# Reading a nanobody interface on a Kingella HRDC protein

A tryptophan, the only one in the target sequence, sits among the helices where this nanobody is modelled to dock. The target is an HRDC domain-containing protein from Kingella, possibly just one domain of it.

Target sequence: MRIGKFGDEILRVCAPFSGSLNDDLARKRLLLRELQSWCAATAQAEDVAEFRVLSKPTLRAIANKLPENMDALHHVHGLDNEKIGKYGEALIEICSRFQAE

Starting nanobody: AVQLQASGGGFVQPGGSLRLSCAASGFTFSIFYMGWFRQAPGKEREFVSAISRNGNIEYYADSVKGRFTISRDNSKNTVYLQMNSLRAEDTATYYCAAETGSLRRLRDGEGINYWGQGTQVTVSS

Predicted complex (target, then binder):
Amino acid sequence: MRIGKFGDEILRVCAPFSGSLNDDLARKRLLLRELQSWCAATAQAEDVAEFRVLSKPTLRAIANKLPENMDALHHVHGLDNEKIGKYGEALIEICSRFQAE
Amino acid sequence: AVQLQASGGGFVQPGGSLRLSCAASGFTFSIFYMGWFRQAPGKEREFVSAISRNGNIEYYADSVKGRFTISRDNSKNTVYLQMNSLRAEDTATYYCAAETGSLRRLRDGEGINYWGQGTQVTVSS
Repeated sequence: MRIGKFGDEILRVCAPFSGSLNDDLARKRLLLRELQSWCAATAQAEDVAEFRVLSKPTLRAIANKLPENMDALHHVHGLDNEKIGKYGEALIEICSRFQAE
Repeated sequence: AVQLQASGGGFVQPGGSLRLSCAASGFTFSIFYMGWFRQAPGKEREFVSAISRNGNIEYYADSVKGRFTISRDNSKNTVYLQMNSLRAEDTATYYCAAETGSLRRLRDGEGINYWGQGTQVTVSS
């Protein structure tokens, strides 16, 4: 853990990050990509714009929260009861593939 | 264009078997929950079976449990229904269906995104 200053820590730009931090960031990026792909396919199927399915901020909130079950979806910003009813099972199934191993 | 092309129906005697196939095109098949419904003349369309996106969860109507098996092959964009021990009451047009949001909603027939054209199954002695 570096304390306050970034100066000489420029040498740490080449140092490896913690594997768990890099794994977490990579997992969130992959999960967001999967959510975006699902959202695009759903929007096509419903003949609506993607934001009508779920907004980009909501997709990011899901990726960051990594909800484990339907109850957890209620704590995600941008998800109301209608969206959870329509999409919740799919969202949890997608997220489940990215839960900690 | 989106297509769900069901095939494999036909005439069969009671106790016989048939395998239905539903080939999908025009959408990303692996993202969708898939299911089968049927409609007999003069009756409402009813749920038969559904399968999750990766195939690890399967639902069946009580009337077909133990006799029918749903499966999918995402590399071939196809969902199947193996029908064994067929009975006269299985006579119907069978339709495949696709929905992205919820396996439960698919089972309940709610918000179905795509319907197939159907294939006829006739069970008679």

Every structure here is a model, and every verdict on binding is computed from it rather than measured. Numbering runs sequentially along each chain, not by an antibody scheme. All mutations are in the binder, and each mutant is built on the running best and compared with it.

## CDR2 and the target's E93

Q: Binder N56 has no steady target contact. What happens to predicted affinity with N to D at position 56?

A: It rises, and D56 is carried forward. The new carboxylate lies near the like charge of target E93, so the contacts do not explain the gain.

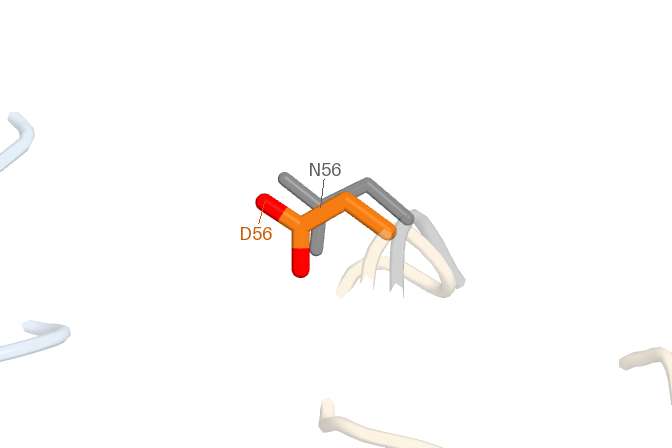
N to D at position 56, with the old side chain gray and the new one orange; target residues, blue in other close-ups, are too distant to draw. Dashes in these pictures mark polar contacts in a single prediction; only those that persist from model to model count as bonds in the text.

Q: Binder R53 rests against target E93 and I94, near the like charge of R97. Does R to L at position 53 help or hurt predicted binding?

A: It hurts badly, and the mutant has no reliable docking position. In this background, the binder may depend on a long, positive side chain beside the acidic target E93.

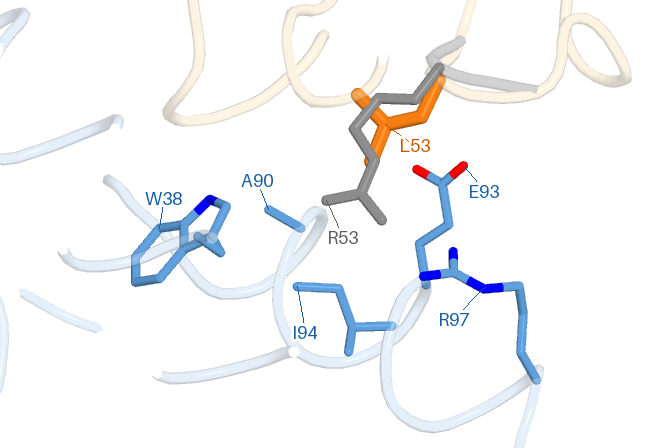
R to L at position 53, overlaid on the earlier pose, with target E93, I94 and R97.

## CDR3 along the helices

Q: The backbone of binder L103 hydrogen-bonds to target E89. L to K at position 103: keep or toss?

A: Toss; predicted binding worsens sharply, and the complex cannot be modelled with confidence. Lysine could offer the same backbone bond, so the side chain is the likely problem, perhaps because it brings positive charge near target K86.

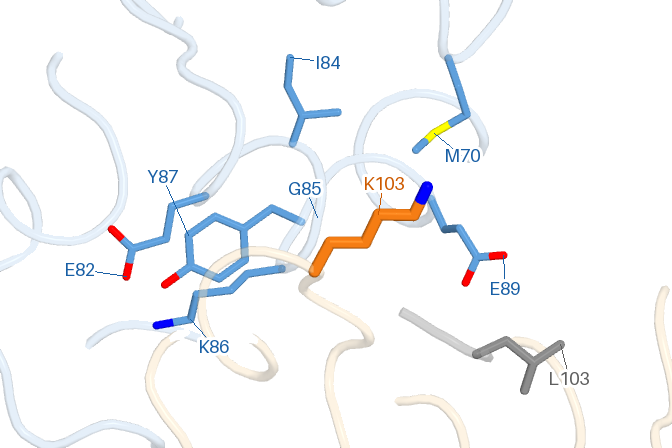
L to K at position 103, overlaid on the earlier pose, with target G85, K86 and E89.

Q: Binder S102 touches target E89 and hydrogen-bonds to it. True or false: S to N at position 102 is predicted to outperform the running best.

A: False, it is expected to fall far short. Its placement on the target is uncertain. A small hydroxyl probably reaches the glutamate in a way the longer amide cannot copy.

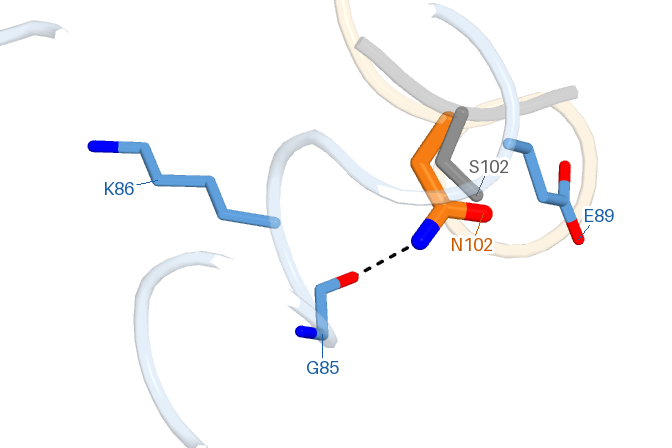
S to N at position 102, with target G85, K86 and E89.

Q: Binder T100 touches and hydrogen-bonds to target T42, while its backbone bonds to target W38. How does predicted affinity respond to T to V at position 100?

A: It falls steeply, and no dependable binding mode emerges. Valine keeps threonine's shape but has a methyl in place of the hydroxyl, which suggests that this spot needs the polar group.

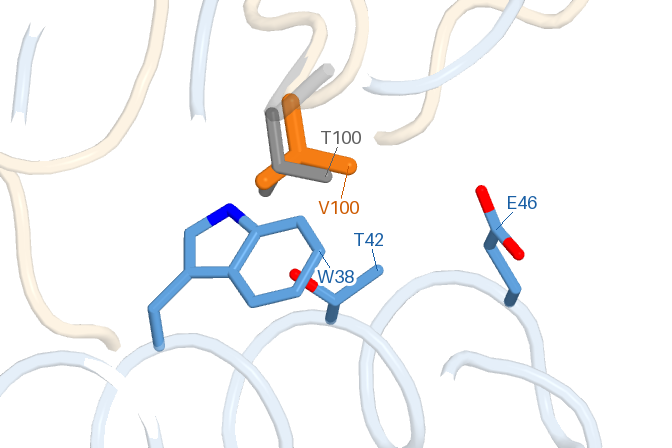
T to V at position 100, with target W38, T42 and E46.

## Across the CDR loops

Q: Binder Y33 lies against target A90 and hydrogen-bonds to its backbone and to E93. Binder S52 grazes target E93, and binder R105 leans on target K86. Say whether combining Y to W at position 33, S to L at position 52 and R to Y at position 105 hurts or helps.

A: It hurts predicted binding greatly, leaving no trustworthy pose. Extra bulk near target E93 and loss of the Y33 hydroxyl from the binder are plausible causes, but no single mutation can be blamed.

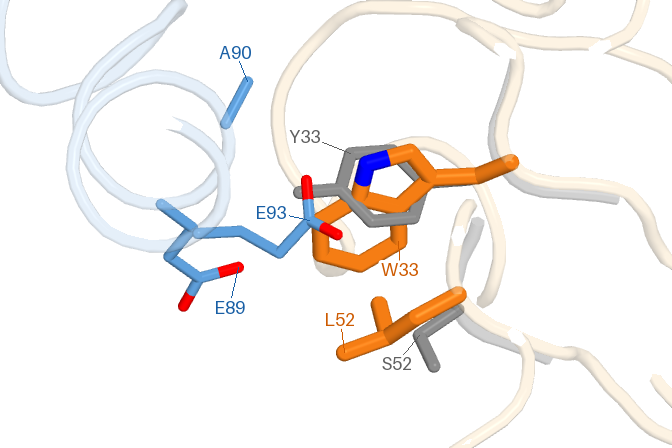
Y to W at position 33 and S to L at position 52, with target E89, A90 and E93.

Q: Binder Y33 meets target A90 and E93, binder R53 meets target E93 and I94, and binder T100 meets target W38 and T42. Y to N at position 33, R to S at position 53 and T to P at position 100: keep or toss?

A: Toss; computed binding is far worse, and the docking is unresolved. Two side chains shorten while proline removes a hydroxyl and constrains the backbone. Any of these could contribute.

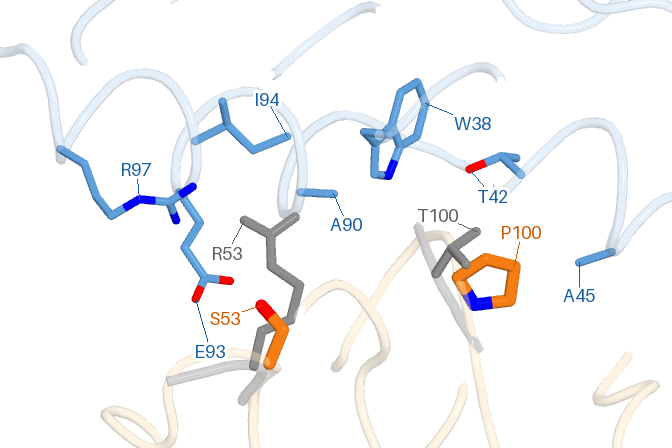
T to P at position 100 and R to S at position 53, overlaid on the earlier pose, with target W38, T42, E93 and I94.

Q: Binder E99, in CDR3, makes no consistent contact with the target. True or false: E to R at position 99 would beat the running best.

A: False, the two are predicted to roughly tie, so E99 stays. Binder R99 brushes target K86, and binder R105 now touches target G85 and bonds to its backbone. Binder T100 loses its backbone bond to target W38, which may offset these gains.

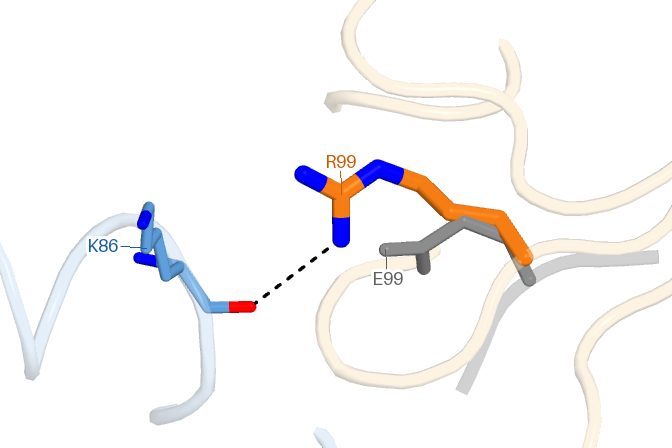
E to R at position 99, with target K86.

## CDR1 and the tryptophan's helix

Q: Binder I31 sits against target W38 and A41. What happens to modelled affinity when I to Y at position 31 is introduced?

A: It rises, and Y31 joins the running best. The tyrosine lies against target E34, S37 and W38 and hydrogen-bonds to E34. Its ring probably covers more of the helix, while its hydroxyl reaches a partner that isoleucine cannot use.

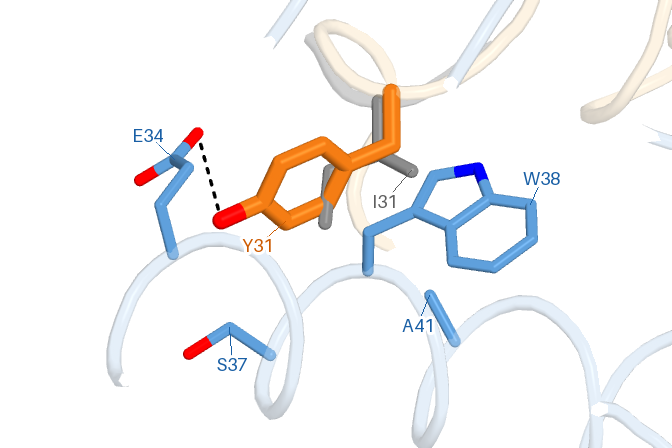
I to Y at position 31, with target E34, S37, W38 and A41.

Q: Binder F32 presses on target A45. Say whether F to M at position 32 hurts or helps.

A: It hurts, with a large drop in predicted binding. Methionine only skims target A45. A broad, rigid ring seems to cover this small alanine better than a flexible chain does, although both are hydrophobic.

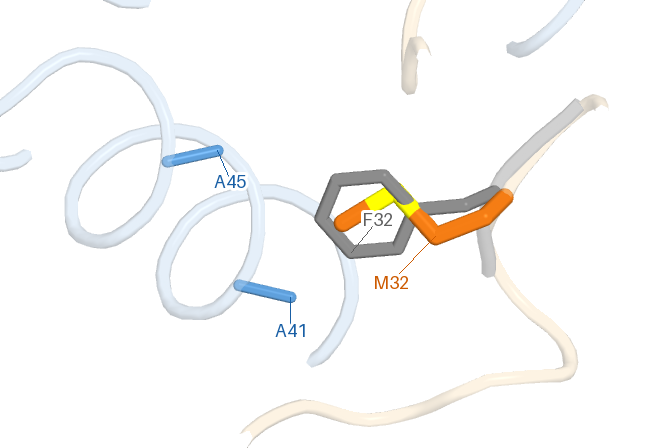
F to M at position 32, with target A41 and A45.

## Side chains and backbone in CDR3

Q: Binder T100 hydrogen-bonds to target W38 and T42 and rests on the latter. T to A at position 100: keep or toss?

A: Toss; predicted binding worsens. Alanine keeps the backbone bond to target W38 and still touches T42, but no longer hydrogen-bonds to it. This again points to the hydroxyl. Valine's larger penalty, in an earlier background, may come from forcing a methyl into the hydroxyl's place.

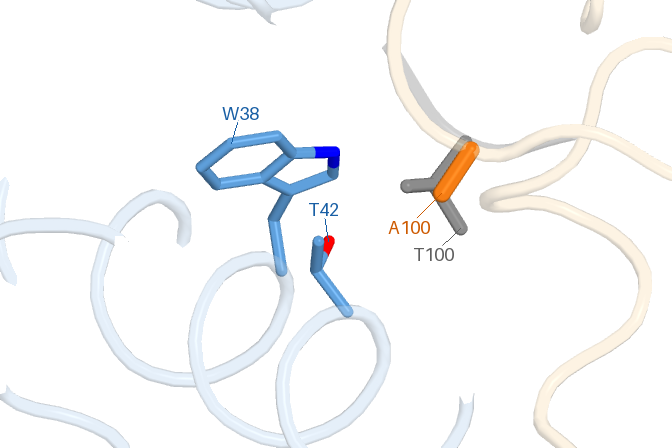
T to A at position 100, with target W38 and T42.

Q: Binder G101 and target A90 share a hydrogen bond between their backbones. True or false: G to S at position 101 would outperform the running best.

A: False, it is predicted to underperform. The bond survives and serine adds contact with target Y87, so the contacts alone do not explain the loss. The loop may favor a shape or close approach that comes more easily to glycine.

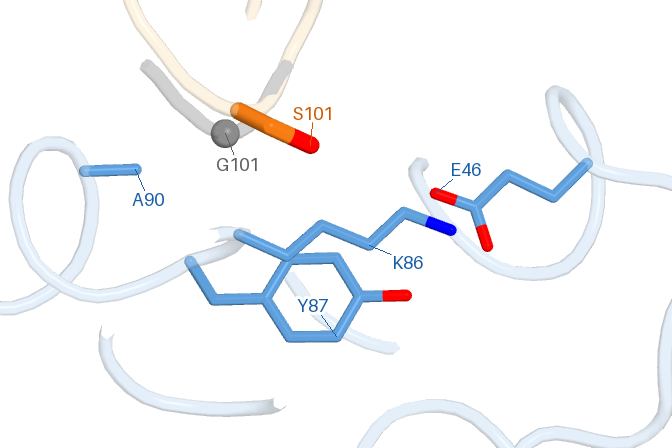
G to S at position 101, with target E46, K86, Y87 and A90.

Q: Binder L103 bonds through its backbone to target E89, while binder R105 and Y114 touch target K86 and A45, respectively. What happens to affinity with L to N at position 103, R to S at position 105 and Y to H at position 114?

A: Predicted affinity plunges, and the model settles on no convincing arrangement. Three contacting residues change together, so their effects cannot be separated, though the earlier lysine mutant suggests that position 103 is sensitive.

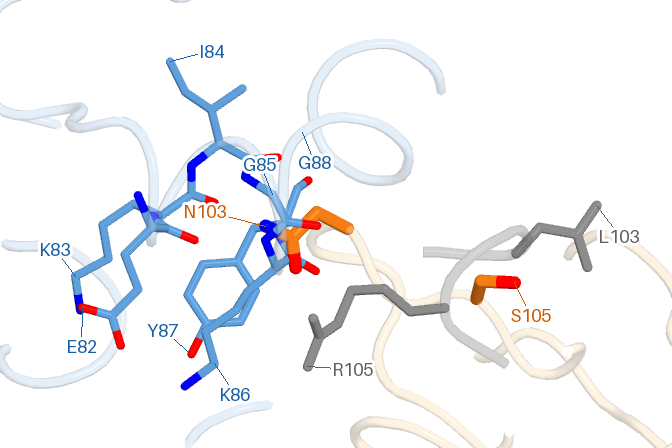
L to N at position 103 and R to S at position 105, overlaid on the earlier pose, with target G85, K86 and Y87.

## Around the rim of the interface

Q: The backbone of binder G26, in CDR1, hydrogen-bonds to target Q44. Does G to P at position 26 hurt or help?

A: It hurts predicted binding. Proline makes no lasting contact with the target. Its ring restricts the backbone and removes the amide hydrogen, either of which could cost the bond.

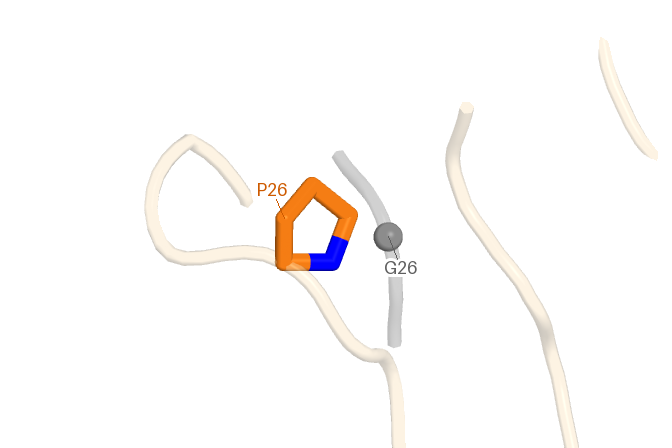
G to P at position 26, with no target residue near enough to draw.

Q: Binder E99 still lacks a steady target contact, and the running best now carries Y31. E to R at position 99 in this background: keep or toss?

A: Keep; predicted binding improves, and R99 is carried forward. It hydrogen-bonds to the backbone of target K86, while binder R105 touches target G85 and bonds to its backbone. Binder T100 trades its backbone bond to target W38 for a side-chain bond. In the earlier tie that bond goes unreplaced, so Y31 may let the binder's CDR3 settle more favorably.

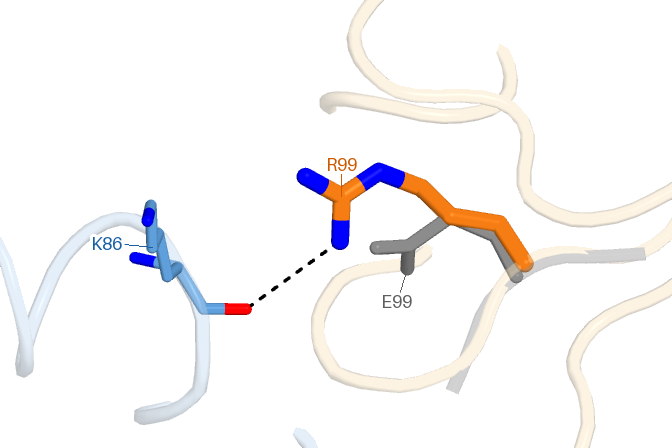
E to R at position 99, beside target K86.

Q: Binder R53 now forms a salt bridge with target E93, while binder D108 and E110, in CDR3, have no stable target contacts. True or false: R to L at position 53, D to L at position 108 and E to S at position 110 together would outperform the running best.

A: True, the mutant is predicted to bind better, and all three mutations are kept. Binder L53 rests on target E93, and the backbones of binder L53 and N54 both hydrogen-bond to that glutamate. Binder Y33 gains a bond to the backbone of target E89, while binder Y31 loses touch with target A41.

Since L53 alone fares badly in an earlier background, context appears decisive. With R99 present and two more acidic residues gone, the binder may no longer need a positive charge at position 53 to approach this glutamate-rich site. None of the three mutations can take sole credit.

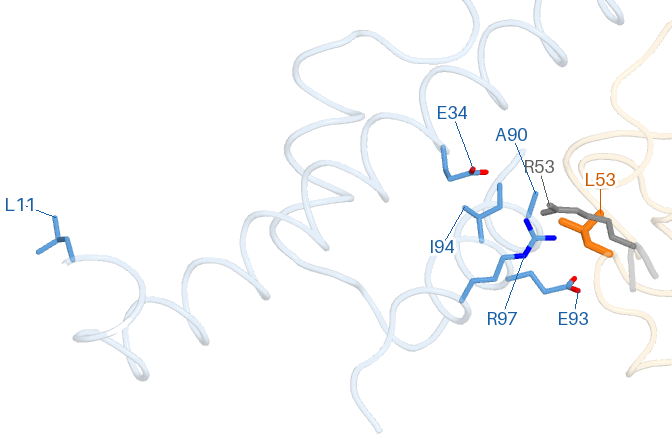
R to L at position 53, with target A90, E93, I94 and R97.

## Partners of the target's E34 and E89

Q: Binder Y31 hydrogen-bonds to target E34 and lies against S37 and W38. What does Y to V at position 31 do to predicted affinity?

A: It falls sharply, and the binder can no longer be placed reliably. Valine lacks both ring and hydroxyl and is smaller even than the original isoleucine, so it probably reaches the helix poorly.

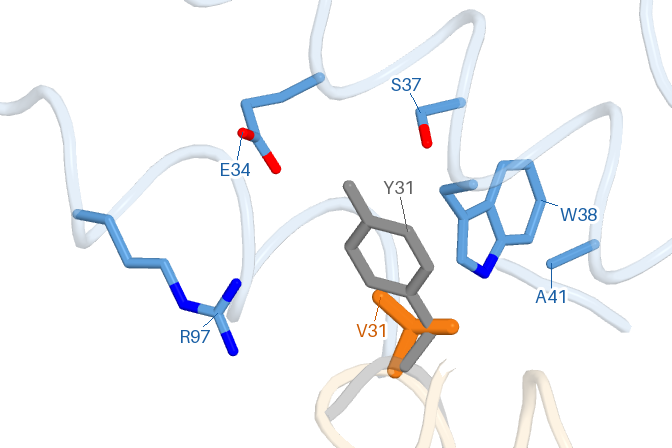
Y to V at position 31, overlaid on the earlier pose, with target E34, S37, W38 and A41.

Q: Binder S102 hydrogen-bonds to target E89. Say whether S to Y at position 102 hurts or helps.

A: It hurts predicted binding severely. Tyrosine lies against target G85 and E89 without serine's hydrogen bond. Binder T100 loses its bonds to target W38 and T42, and binder G101 loses its bond to target A90. New bonds, from binder S30 to target R97 and from binder N54 to target E93 and S96, do not compensate. The ring probably pushes CDR3 out of place, consistent with asparagine's poor showing here.

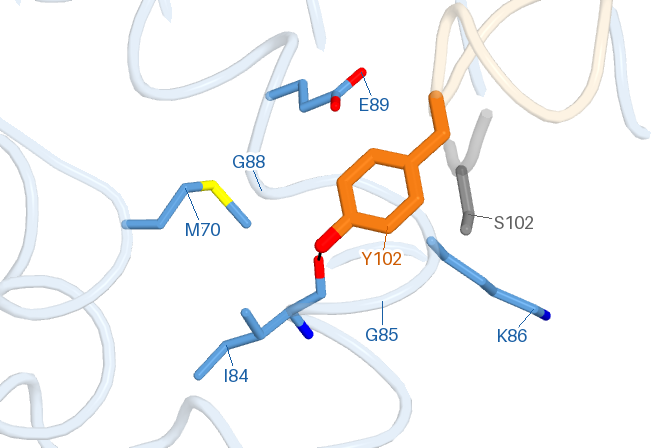
S to Y at position 102, with target G85, K86, G88 and E89.

## The whole interface

The best design overall carries I to Y at position 31, R to L at position 53, N to D at position 56, E to R at position 99, D to L at position 108 and E to S at position 110. Its interface is modelled with confidence, and it is predicted to bind far better than the start.

Final nanobody: AVQLQASGGGFVQPGGSLRLSCAASGFTFSYFYMGWFRQAPGKEREFVSAISLNGDIEYYADSVKGRFTISRDNSKNTVYLQMNSLRAEDTATYYCAARTGSLRRLRLGSGINYWGQGTQVTVSS

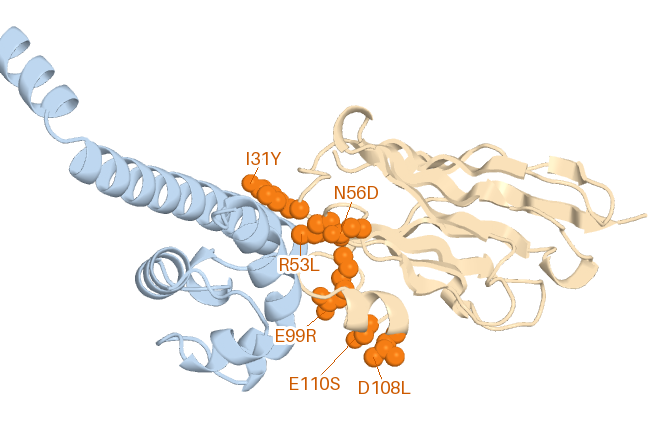
The final complex, with the target pale blue, the binder pale orange and side chains that differ from the start as orange spheres.

The predictions favor aromatic residues along the helix bearing target W38: tyrosine at binder position 31, to cover the tryptophan and reach target E34, and phenylalanine at position 32, over target A45. Binder Y33 links target E89, A90 and E93, although it is never mutated alone.

In CDR3, they favor a close, hydrogen-bonded fit. Binder T100 supplies a hydroxyl for target W38 and T42, and binder G101 meets the backbone of target A90. Binder S102 and the backbones of L103 and R104 hold target E89, with leucine preferred over lysine at position 103. Aspartate is favored at position 56 for unclear reasons, whereas binder R99 and L53 are favored only in the company of other mutations.

The changes to avoid, by these predictions, are removing the rings at binder positions 31 and 32, losing the hydroxyl at 100, enlarging 101 or 102, and placing lysine at 103 or proline at 26.